Editing a minibinder against a bacterial SnoaL-like protein

The starting design is a 90-residue minibinder that sits with its second and third helices against a bacterial SnoaL-like domain-containing protein. Every structure and binding effect here is computed, and none is measured.

Target sequence, which may be one domain of the protein: MIEREQIIESYFESWINKNNVILRKIFDPDIIYSECYGPEYHGLHAIESWFEDWNKRGTVFVWSIKQFIHQGNLTAVEWYFKCEYEAEVGEFDGVSLIEFNNDNLIVNLKEFQSKIPHYYPYK

Starting binder: SEEDKIKAEKKEIFKALLNVIGTAFDKEKAKFEAAGDESPEAVEKLKAAVASLRNAWILVNRTFAEDPLFEFEPEDLEGAKEVREKFNSV

Here is the predicted structure of the unmutated complex.
């Protein structure tokens, strides 16, 4: 599980550093990536195109990991995300459900977001 | 308040750092253009200089995004975007 955590950490860091080198090392060529905004990317080349295009229009400031939960080939990672995209702030909490194959390549990744700031209606 | 003074100082530091990086980029690009040399070697020198500036810019944005006494306001976001667009031009 330490290797899988390091893979996820390197993936998040690739967005902060705008460095696409790691993508071909961690994703299965037939990866399915469901982005929390709605788009779904099929295949490594789609993810590479998305990475390049998105980074021309935005900057990821923070992608902080809160915790990992592992079971079998699945890892859930809870995180906090902050970016600018065309000079507008994107900021939310989230979870990724990540499936690895036996070679520790990511074969499926699904993102889910939670709105922030949280508020306390019954306080 | 003392906290308000610190927040204002951080805004000035952020602006100054972006200006330093943007100015350094403009200087490197102007030097490249003035030389009139578009050989692969000259292009690689420009790209290496720009890569160093982009890394500094990433570090500045990351540092301030993680600072509890700094919040990005519209003008800060526009400043960050303007520098990013300079790097995209190369």
């Amino acid at each position: 599980m330490i290797e899988r955590e390091q893979i996820i950490e390197s993936y998040f860091e690739s967005w902060i550093n705008k460095n696409n080198v790691i993508l071909r090392k961690i994703f299965d060529p037939d990866i399915i990536y469901s982005e929390c905004y709605g788009p779904e990317y099929h295949g490594l080349h789609a993810i590479e195109s998305w990475f390049e295009d998105w980074n021309k229009r935005g900057t990821v400031f923070v992608w902080s990991i809160k915790q990992f939960i592992h079971q079998g080939n699945l890892t859930a990672v809870e995180w906090y995300f902050k970016c600018e995209y065309e000079a507008e702030v994107g900021e939310f909490d989230g979870v990724s459900l990540i499936e690895f194959n036996n070679d520790n390549l990511i074969v499926n990744l699904k993102e889910f977001q939670s709105k922030i700031p949280h508020y306390y209606p019954y306080k | 308040s003392e906290e308000d003074k610190i927040k204002a100082e951080k805004k000035e530091i952020f602006k100054a750092l972006l200006n330093v990086i943007g100015t350094a980029f403009d200087k490197e690009k102007a030097k490249f253009e003035a030389a009139g040399d578009e050989s692969p070697e000259a292009v690689e020198k420009l790209k290496a200089a720009v890569a160093s500036l982009r890394n500094a810019w990433i570090l500045v944005n990351r540092t301030f995004a993680e600072d509890p006494l700094f919040e990005f306001e519209p003008e800060d976001l526009e400043g960050a975007k303007e520098v990013r667009e300079k790097f995209n031009s190369v």

On the binder's helix 2, Trp57 rests against target Lys18 and Thr59, Ile58 meets target Ile16 and Asn17, and Arg62 forms a salt bridge with target Glu13. Binder Asn61, Ala65, Phe72 and Leu77 gather around target Phe61. On helix 3, Leu77, Glu78 and Lys81 touch target Ala87, while Arg84 and Asn88 hydrogen bond to the target's backbone around Lys56.

Each candidate is made from the best design so far, called the reference, and compared with it.

1. What does Lys81Ile + Arg84Trp do to binding? It sharply reduces predicted binding. In the reference, binder Lys81 touches target Ala87, while Arg84 pairs with target Glu84 and hydrogen bonds to Thr59 and the backbone of Lys56 and Arg57. The candidate has no reliable placement on the target. Tryptophan cannot reproduce that polar network, a plausible cause, though the two edits are not tested separately.

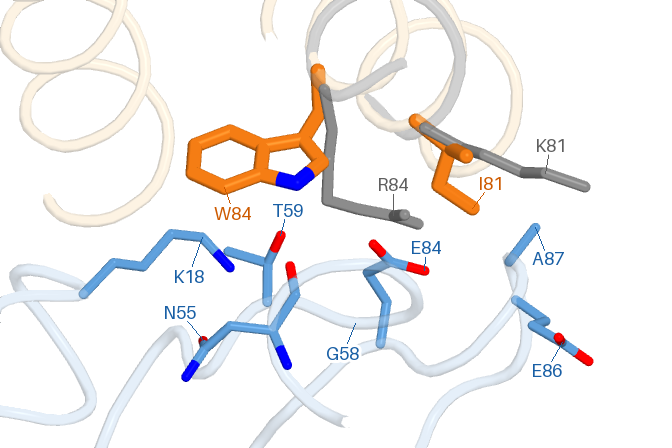
Lys81Ile + Arg84Trp laid onto the reference pose, with old side chains gray, new ones orange, and target residues, including Thr59, Glu84 and Ala87, blue. Throughout, dashed lines are the polar contacts of just the one model drawn; only those that persist from model to model count as bonds in the text.

2. True or false: would Arg54Ile + Ile58Gly outperform the reference? True, it is predicted to bind better. On helix 2, Arg54 has no stable partner, whereas isoleucine settles against target Asn17 and Lys18. Glycine gives up most of Ile58's contact with target Ile16 and Asn17. Among other shifts, binder Trp57 loses its contacts and Ala80 reaches target Phe61. The new nonpolar packing may outweigh the losses, but neither edit can take sole credit. Both carry forward.

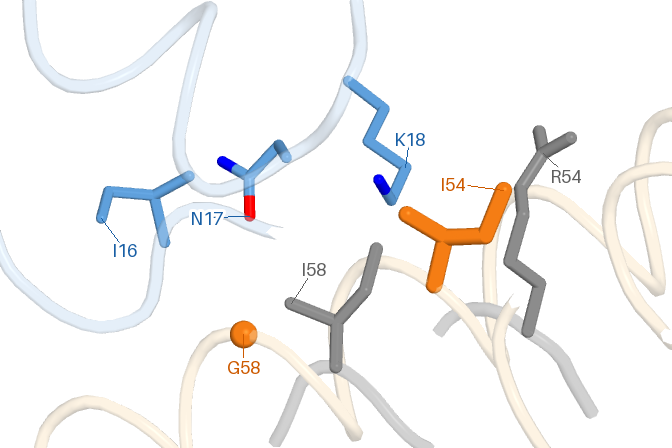
Arg54Ile + Ile58Gly beside target Ile16, Asn17 and Lys18.

3. Does Ile54Glu hurt or help? It hurts predicted binding. Glutamate trades isoleucine's packing against target Asn17 and Lys18 for a salt bridge with Lys18. Elsewhere, the bridge from binder Arg62 to target Glu13 disappears. An exposed charge pair competes with water, so it may be worth less than the packing it replaces. Ile54 stays.

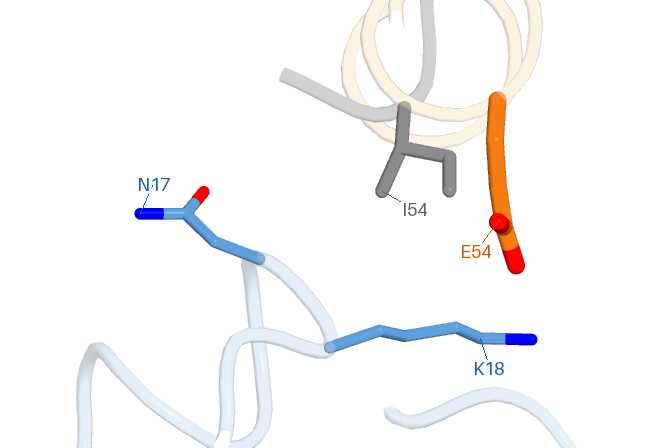
Ile54Glu beside target Asn17 and Lys18.

4. How does Ala80Leu + Asn88Leu affect binding? Modelled binding falls steeply. On the reference's helix 3, Ala80 touches target Phe61 and Asn88 hydrogen bonds to the backbone of target Lys56. With two leucines, no dependable bound arrangement emerges. Crowding at position 80 or the missing amide at 88 could be responsible, and this pair cannot distinguish them.

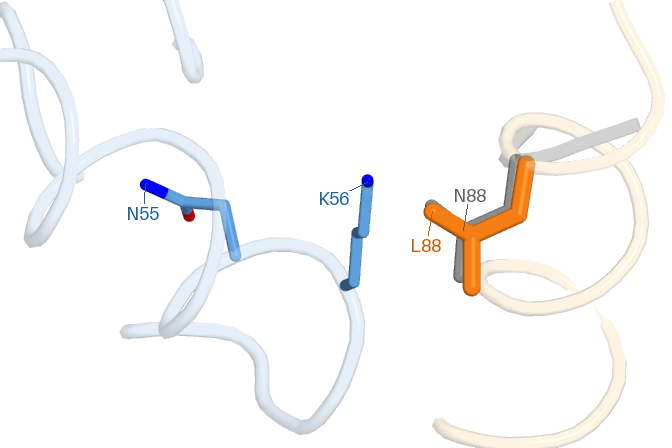
The Asn88Leu edit laid onto the reference pose near target Asn55 and Lys56.

5. Is it true that Asn55Leu would beat the reference? Yes, it is expected to bind better. The binder's Asn55, on helix 2, only grazes target Asn17, while leucine packs against it. The added nonpolar surface probably extends the patch beside Ile54, even though binder Ala65 and Ala80 lose touch with target Val62 and Phe61, respectively. Leu55 joins the reference.

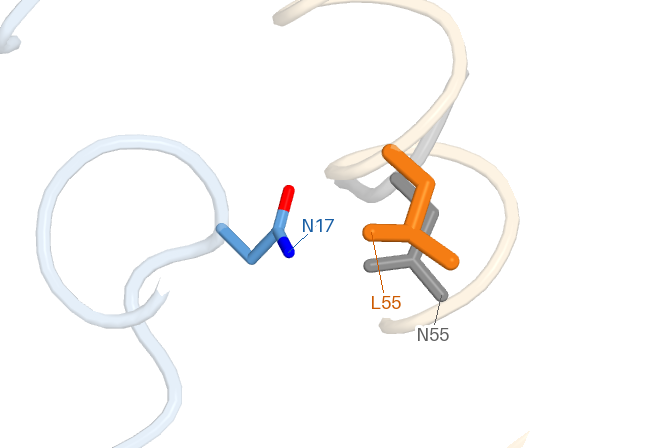
Asn55Leu beside target Asn17.

6. Is Asn61Asp a help or a hindrance? It is a large hindrance in the prediction. Binder Asn61, on helix 2, lies against target Phe61, and the aspartate candidate cannot be placed with confidence. The two side chains are nearly the same shape, which suggests a cost for putting negative charge beside the aromatic ring, partly away from water.

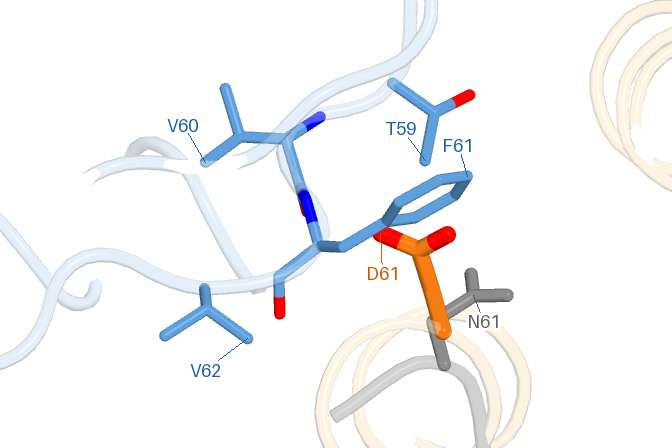
Asn61Asp laid onto the reference pose near target Thr59, Val60, Phe61 and Val62.

7. What is the consequence of Asn61Ala? Computed binding is reduced. Alanine still touches target Phe61, and binder Trp57 and Ala65 even regain contact with target Thr59 and Phe61, respectively. The contacts do not explain the decline, although alanine may fill the space less well. Asn61 stays.

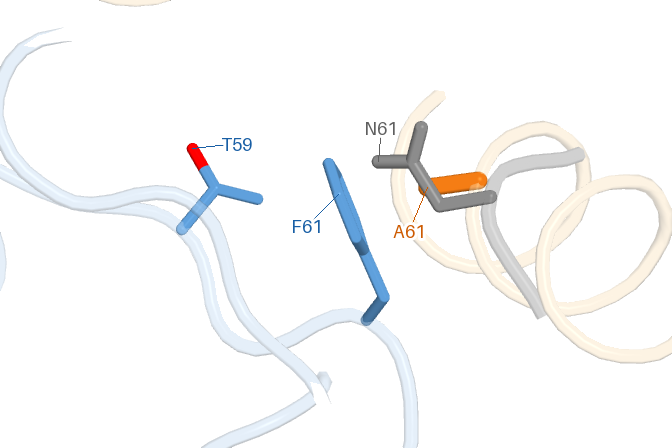
Asn61Ala beside target Thr59 and Phe61.

8. True or false: would Trp57Tyr outdo the reference? True, predicted binding improves. In this reference, Trp57 on helix 2 has no consistent contact with the target. Tyrosine both rests on target Thr59 and hydrogen bonds to it. A smaller ring tipped with a hydroxyl seems well suited to threonine, which offers a methyl group and a hydroxyl of its own. Tyr57 carries forward.

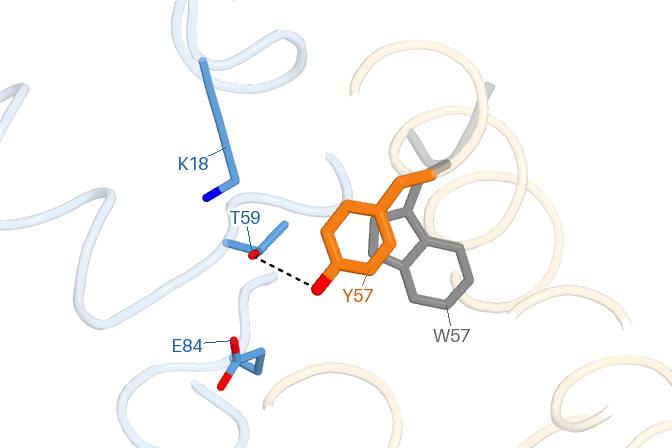
Trp57Tyr beside target Lys18, Thr59 and Glu84.

9. Does Glu78Phe help or hurt? It hurts modelled binding badly. This helix 3 position only brushes target Ala87 with either side chain, so the contacts leave the drop unexplained. One possibility is that a large hydrophobic ring is left facing water, where glutamate is more comfortable.

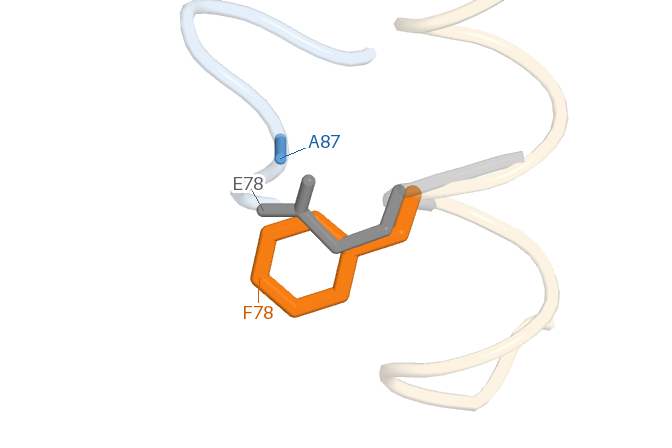
Glu78Phe beside target Ala87.

10. What happens to binding with Ile54Leu? It is predicted to weaken greatly. Binder Ile54 touches both Asn17 and Lys18 on the target, while leucine keeps only Lys18. These side chains are equal in size but branch at different carbons, so shape appears to matter as well as hydrophobicity. Glutamate at this position also loses the Asn17 contact.

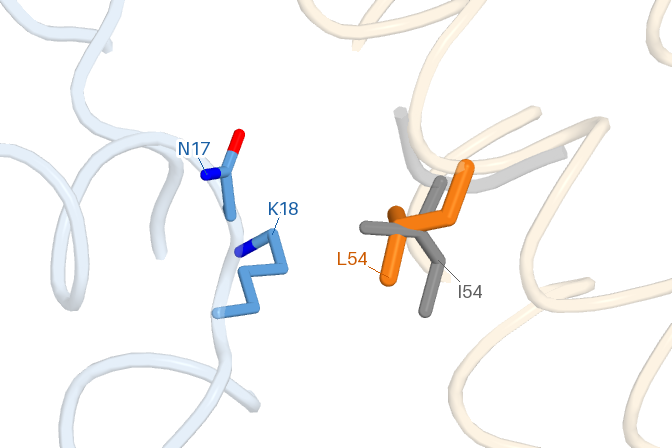
Ile54Leu beside target Asn17 and Lys18.

11. Is it true that Asn88Leu alone would outperform the reference? No, it is expected to do far worse. Leucine's side chain cannot make the hydrogen bond from binder Asn88 to the backbone of target Lys56, and the candidate finds no trustworthy pose. This edit could be enough to account for the result of candidate 4, though Ala80Leu by itself remains untested.

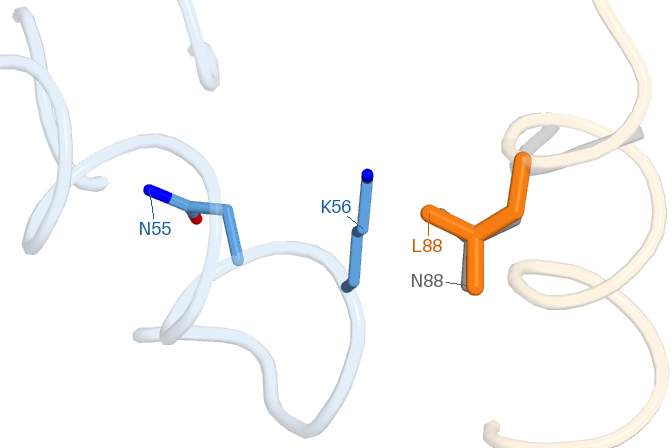
Asn88Leu laid onto the reference pose near target Asn55 and Lys56.

12. Does Leu77Ala hurt or help? It hurts predicted binding severely. From helix 3, Leu77 spans target Phe61, Ala87, Glu88 and Val89, but alanine reaches only Ala87. Binder Ala65 and Ala80 pick up contacts nearby, apparently too little to make up for uncovering this largely hydrophobic patch.

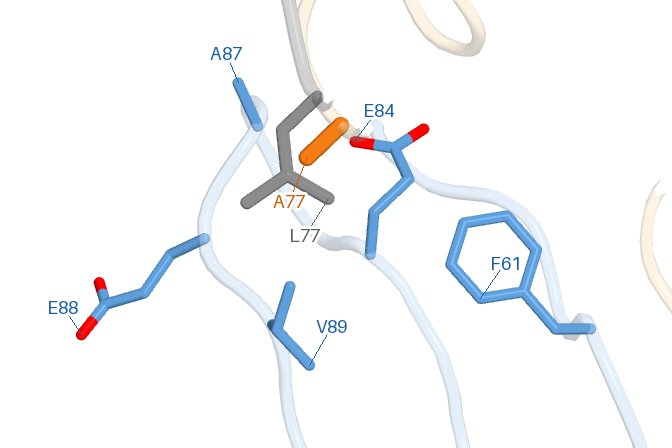
Leu77Ala beside target Phe61, Glu84, Ala87, Glu88 and Val89.

13. How does Asn61Ile change binding? Computed binding drops a long way. A hydrophobic residue might seem a natural partner for target Phe61, yet asparagine's contact with that ring gives way to an uncertain pose. Isoleucine branches close to the backbone and may be too bulky for the gap.

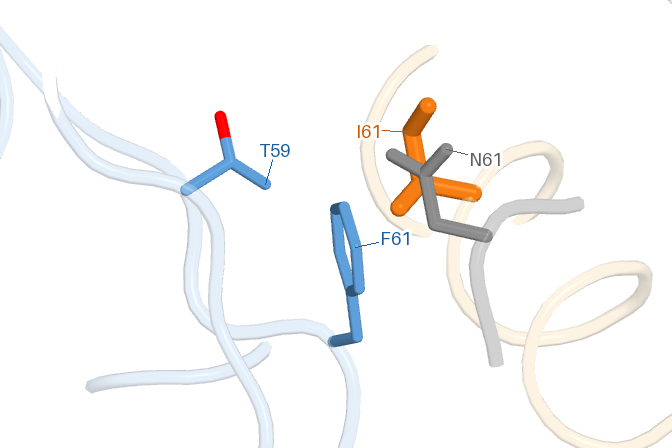
Asn61Ile laid onto the reference pose near target Thr59 and Phe61.

14. True or false: would Arg84Phe beat the reference? False, it is predicted to fall far short. Binder Arg84 lies along target Arg57 and Gly58, hydrogen bonds to the backbone of Lys56 and Arg57, and pairs with Glu84. Phenylalanine offers neither charge nor side-chain hydrogen bonds, and no convincing complex forms. As in candidate 1, an aromatic ring seems a poor substitute at this polar site.

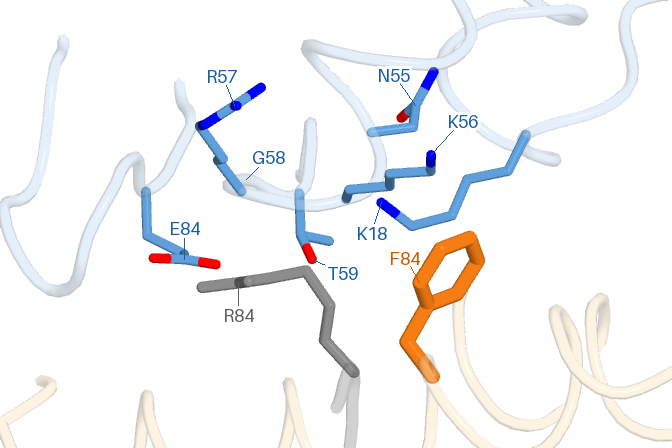
Arg84Phe laid onto the reference pose near target residues including Lys56, Arg57, Gly58 and Glu84.

15. Is Leu77Gly a help or a hindrance? It is a major hindrance to modelled binding. Glycine removes the side chain that covers target Phe61 and Val89, and the binder's placement becomes unreliable. Glycine may also loosen helix 3, but helix-friendly alanine fares badly too, so lost packing is the simpler shared explanation.

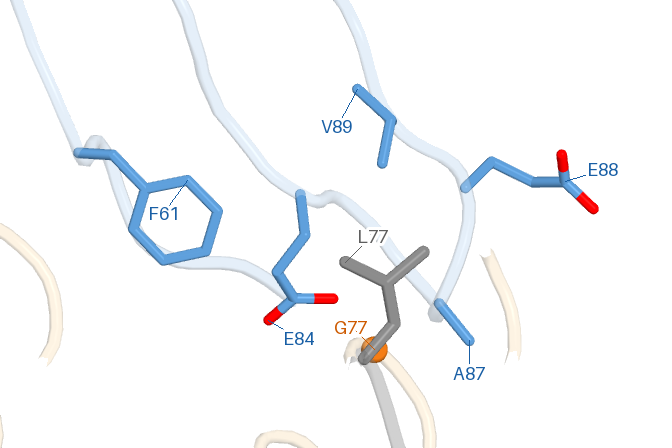
Leu77Gly laid onto the reference pose near target Phe61, Glu84, Ala87, Glu88 and Val89.

16. What does Lys81His do to binding? It strongly reduces predicted binding. Binder Lys81 leans on target Ala87, whereas histidine finds no lasting contact. Nearby, binder Leu77 exchanges target Glu88 for Glu84, and binder Phe72 loses target Lys82. Lysine's reach may matter, and its positive charge may suit this acidic stretch, although no salt bridge is seen.

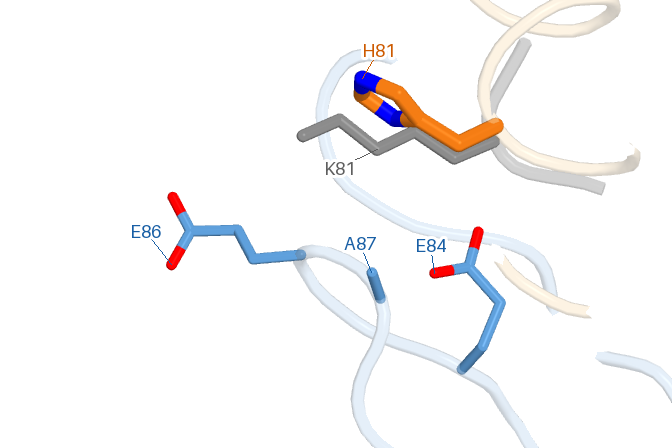
Lys81His beside target Glu84, Glu86 and Ala87.

17. Is it true that Tyr57Arg would outdo the reference? No, its computed binding is much worse. The edit removes the ring and hydroxyl that engage target Thr59, leaving no well-defined pose. Arginine can donate hydrogen bonds, but it is more flexible and would bring positive charge near target Lys18, either of which could count against it.

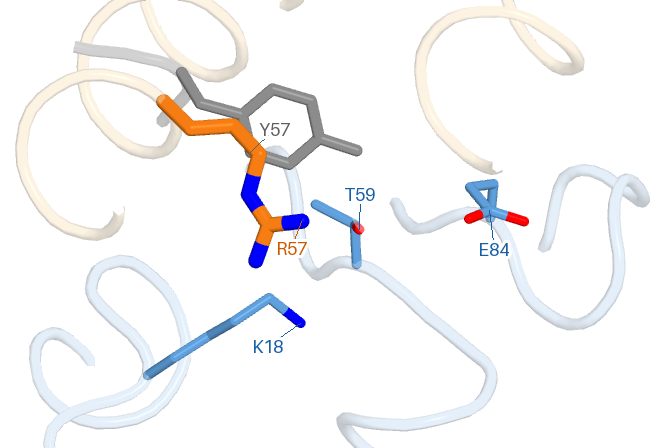
Tyr57Arg laid onto the reference pose near target Lys18, Thr59 and Glu84.

18. Does Asn61Gln + Glu78Lys help or hurt? It hurts predicted binding greatly. Glutamine lengthens the side chain facing target Phe61, and lysine reverses a charge at the edge of target Ala87. The resulting pose is too uncertain to read. A tight space at binder position 61 would fit the earlier results, but either edit could be responsible.

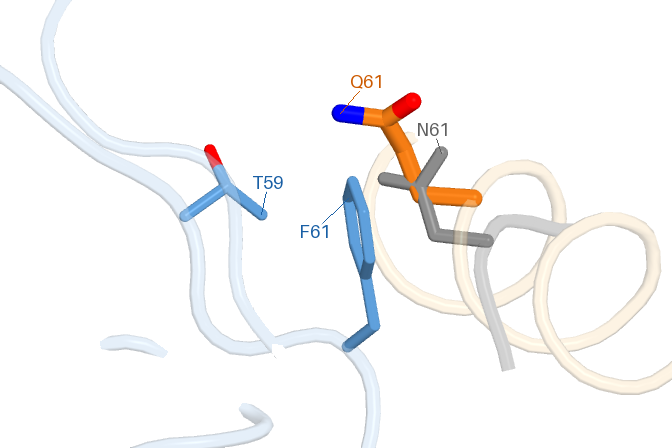
The Asn61Gln edit laid onto the reference pose near target Thr59 and Phe61.

The best design is candidate 8, which carries Arg54Ile + Asn55Leu + Trp57Tyr + Ile58Gly, all on helix 2. It is predicted to bind far better than the starting design, and its interface is modelled with confidence.

Final binder: SEEDKIKAEKKEIFKALLNVIGTAFDKEKAKFEAAGDESPEAVEKLKAAVASLILAYGLVNRTFAEDPLFEFEPEDLEGAKEVREKFNSV

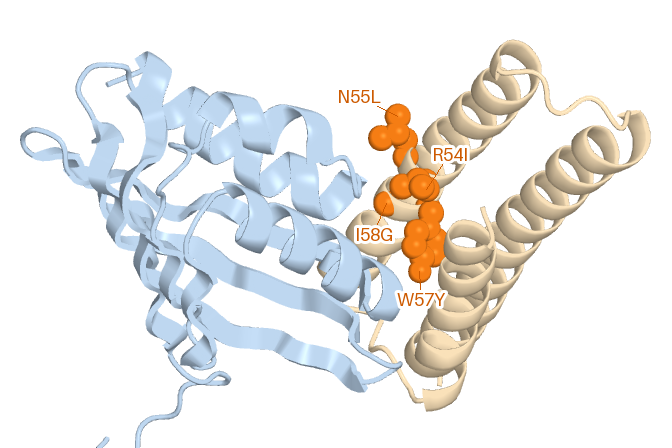
The whole final complex, with the target pale blue, the binder pale orange and side chains that differ from the start as orange spheres.

So what does this target want from a binder? On helix 2, the predictions favor well-shaped nonpolar side chains: isoleucine at 54 against target Asn17 and Lys18, and leucine at 55 against Asn17. They favor tyrosine at 57 for target Thr59, and a compact, neutral asparagine at 61 beside target Phe61. Binder Gly58 is accepted, though never tested alone. Binder Arg62 pairs with target Glu13 and Phe72 touches target Phe61 and Lys82, but no edit probes either.

On helix 3, the predictions favor the original residues: Leu77 to cover the patch around target Phe61 and Val89, Lys81 to reach target Ala87, and Arg84 and Asn88 to hydrogen bond to the target's backbone, with Arg84 also pairing with target Glu84. They argue against making those two polar anchors hydrophobic, shrinking Leu77, or placing phenylalanine at 78, histidine at 81, glutamate at 54 or arginine at 57. Even the close substitutions Ile54Leu and Asn61Asp carry a large predicted cost.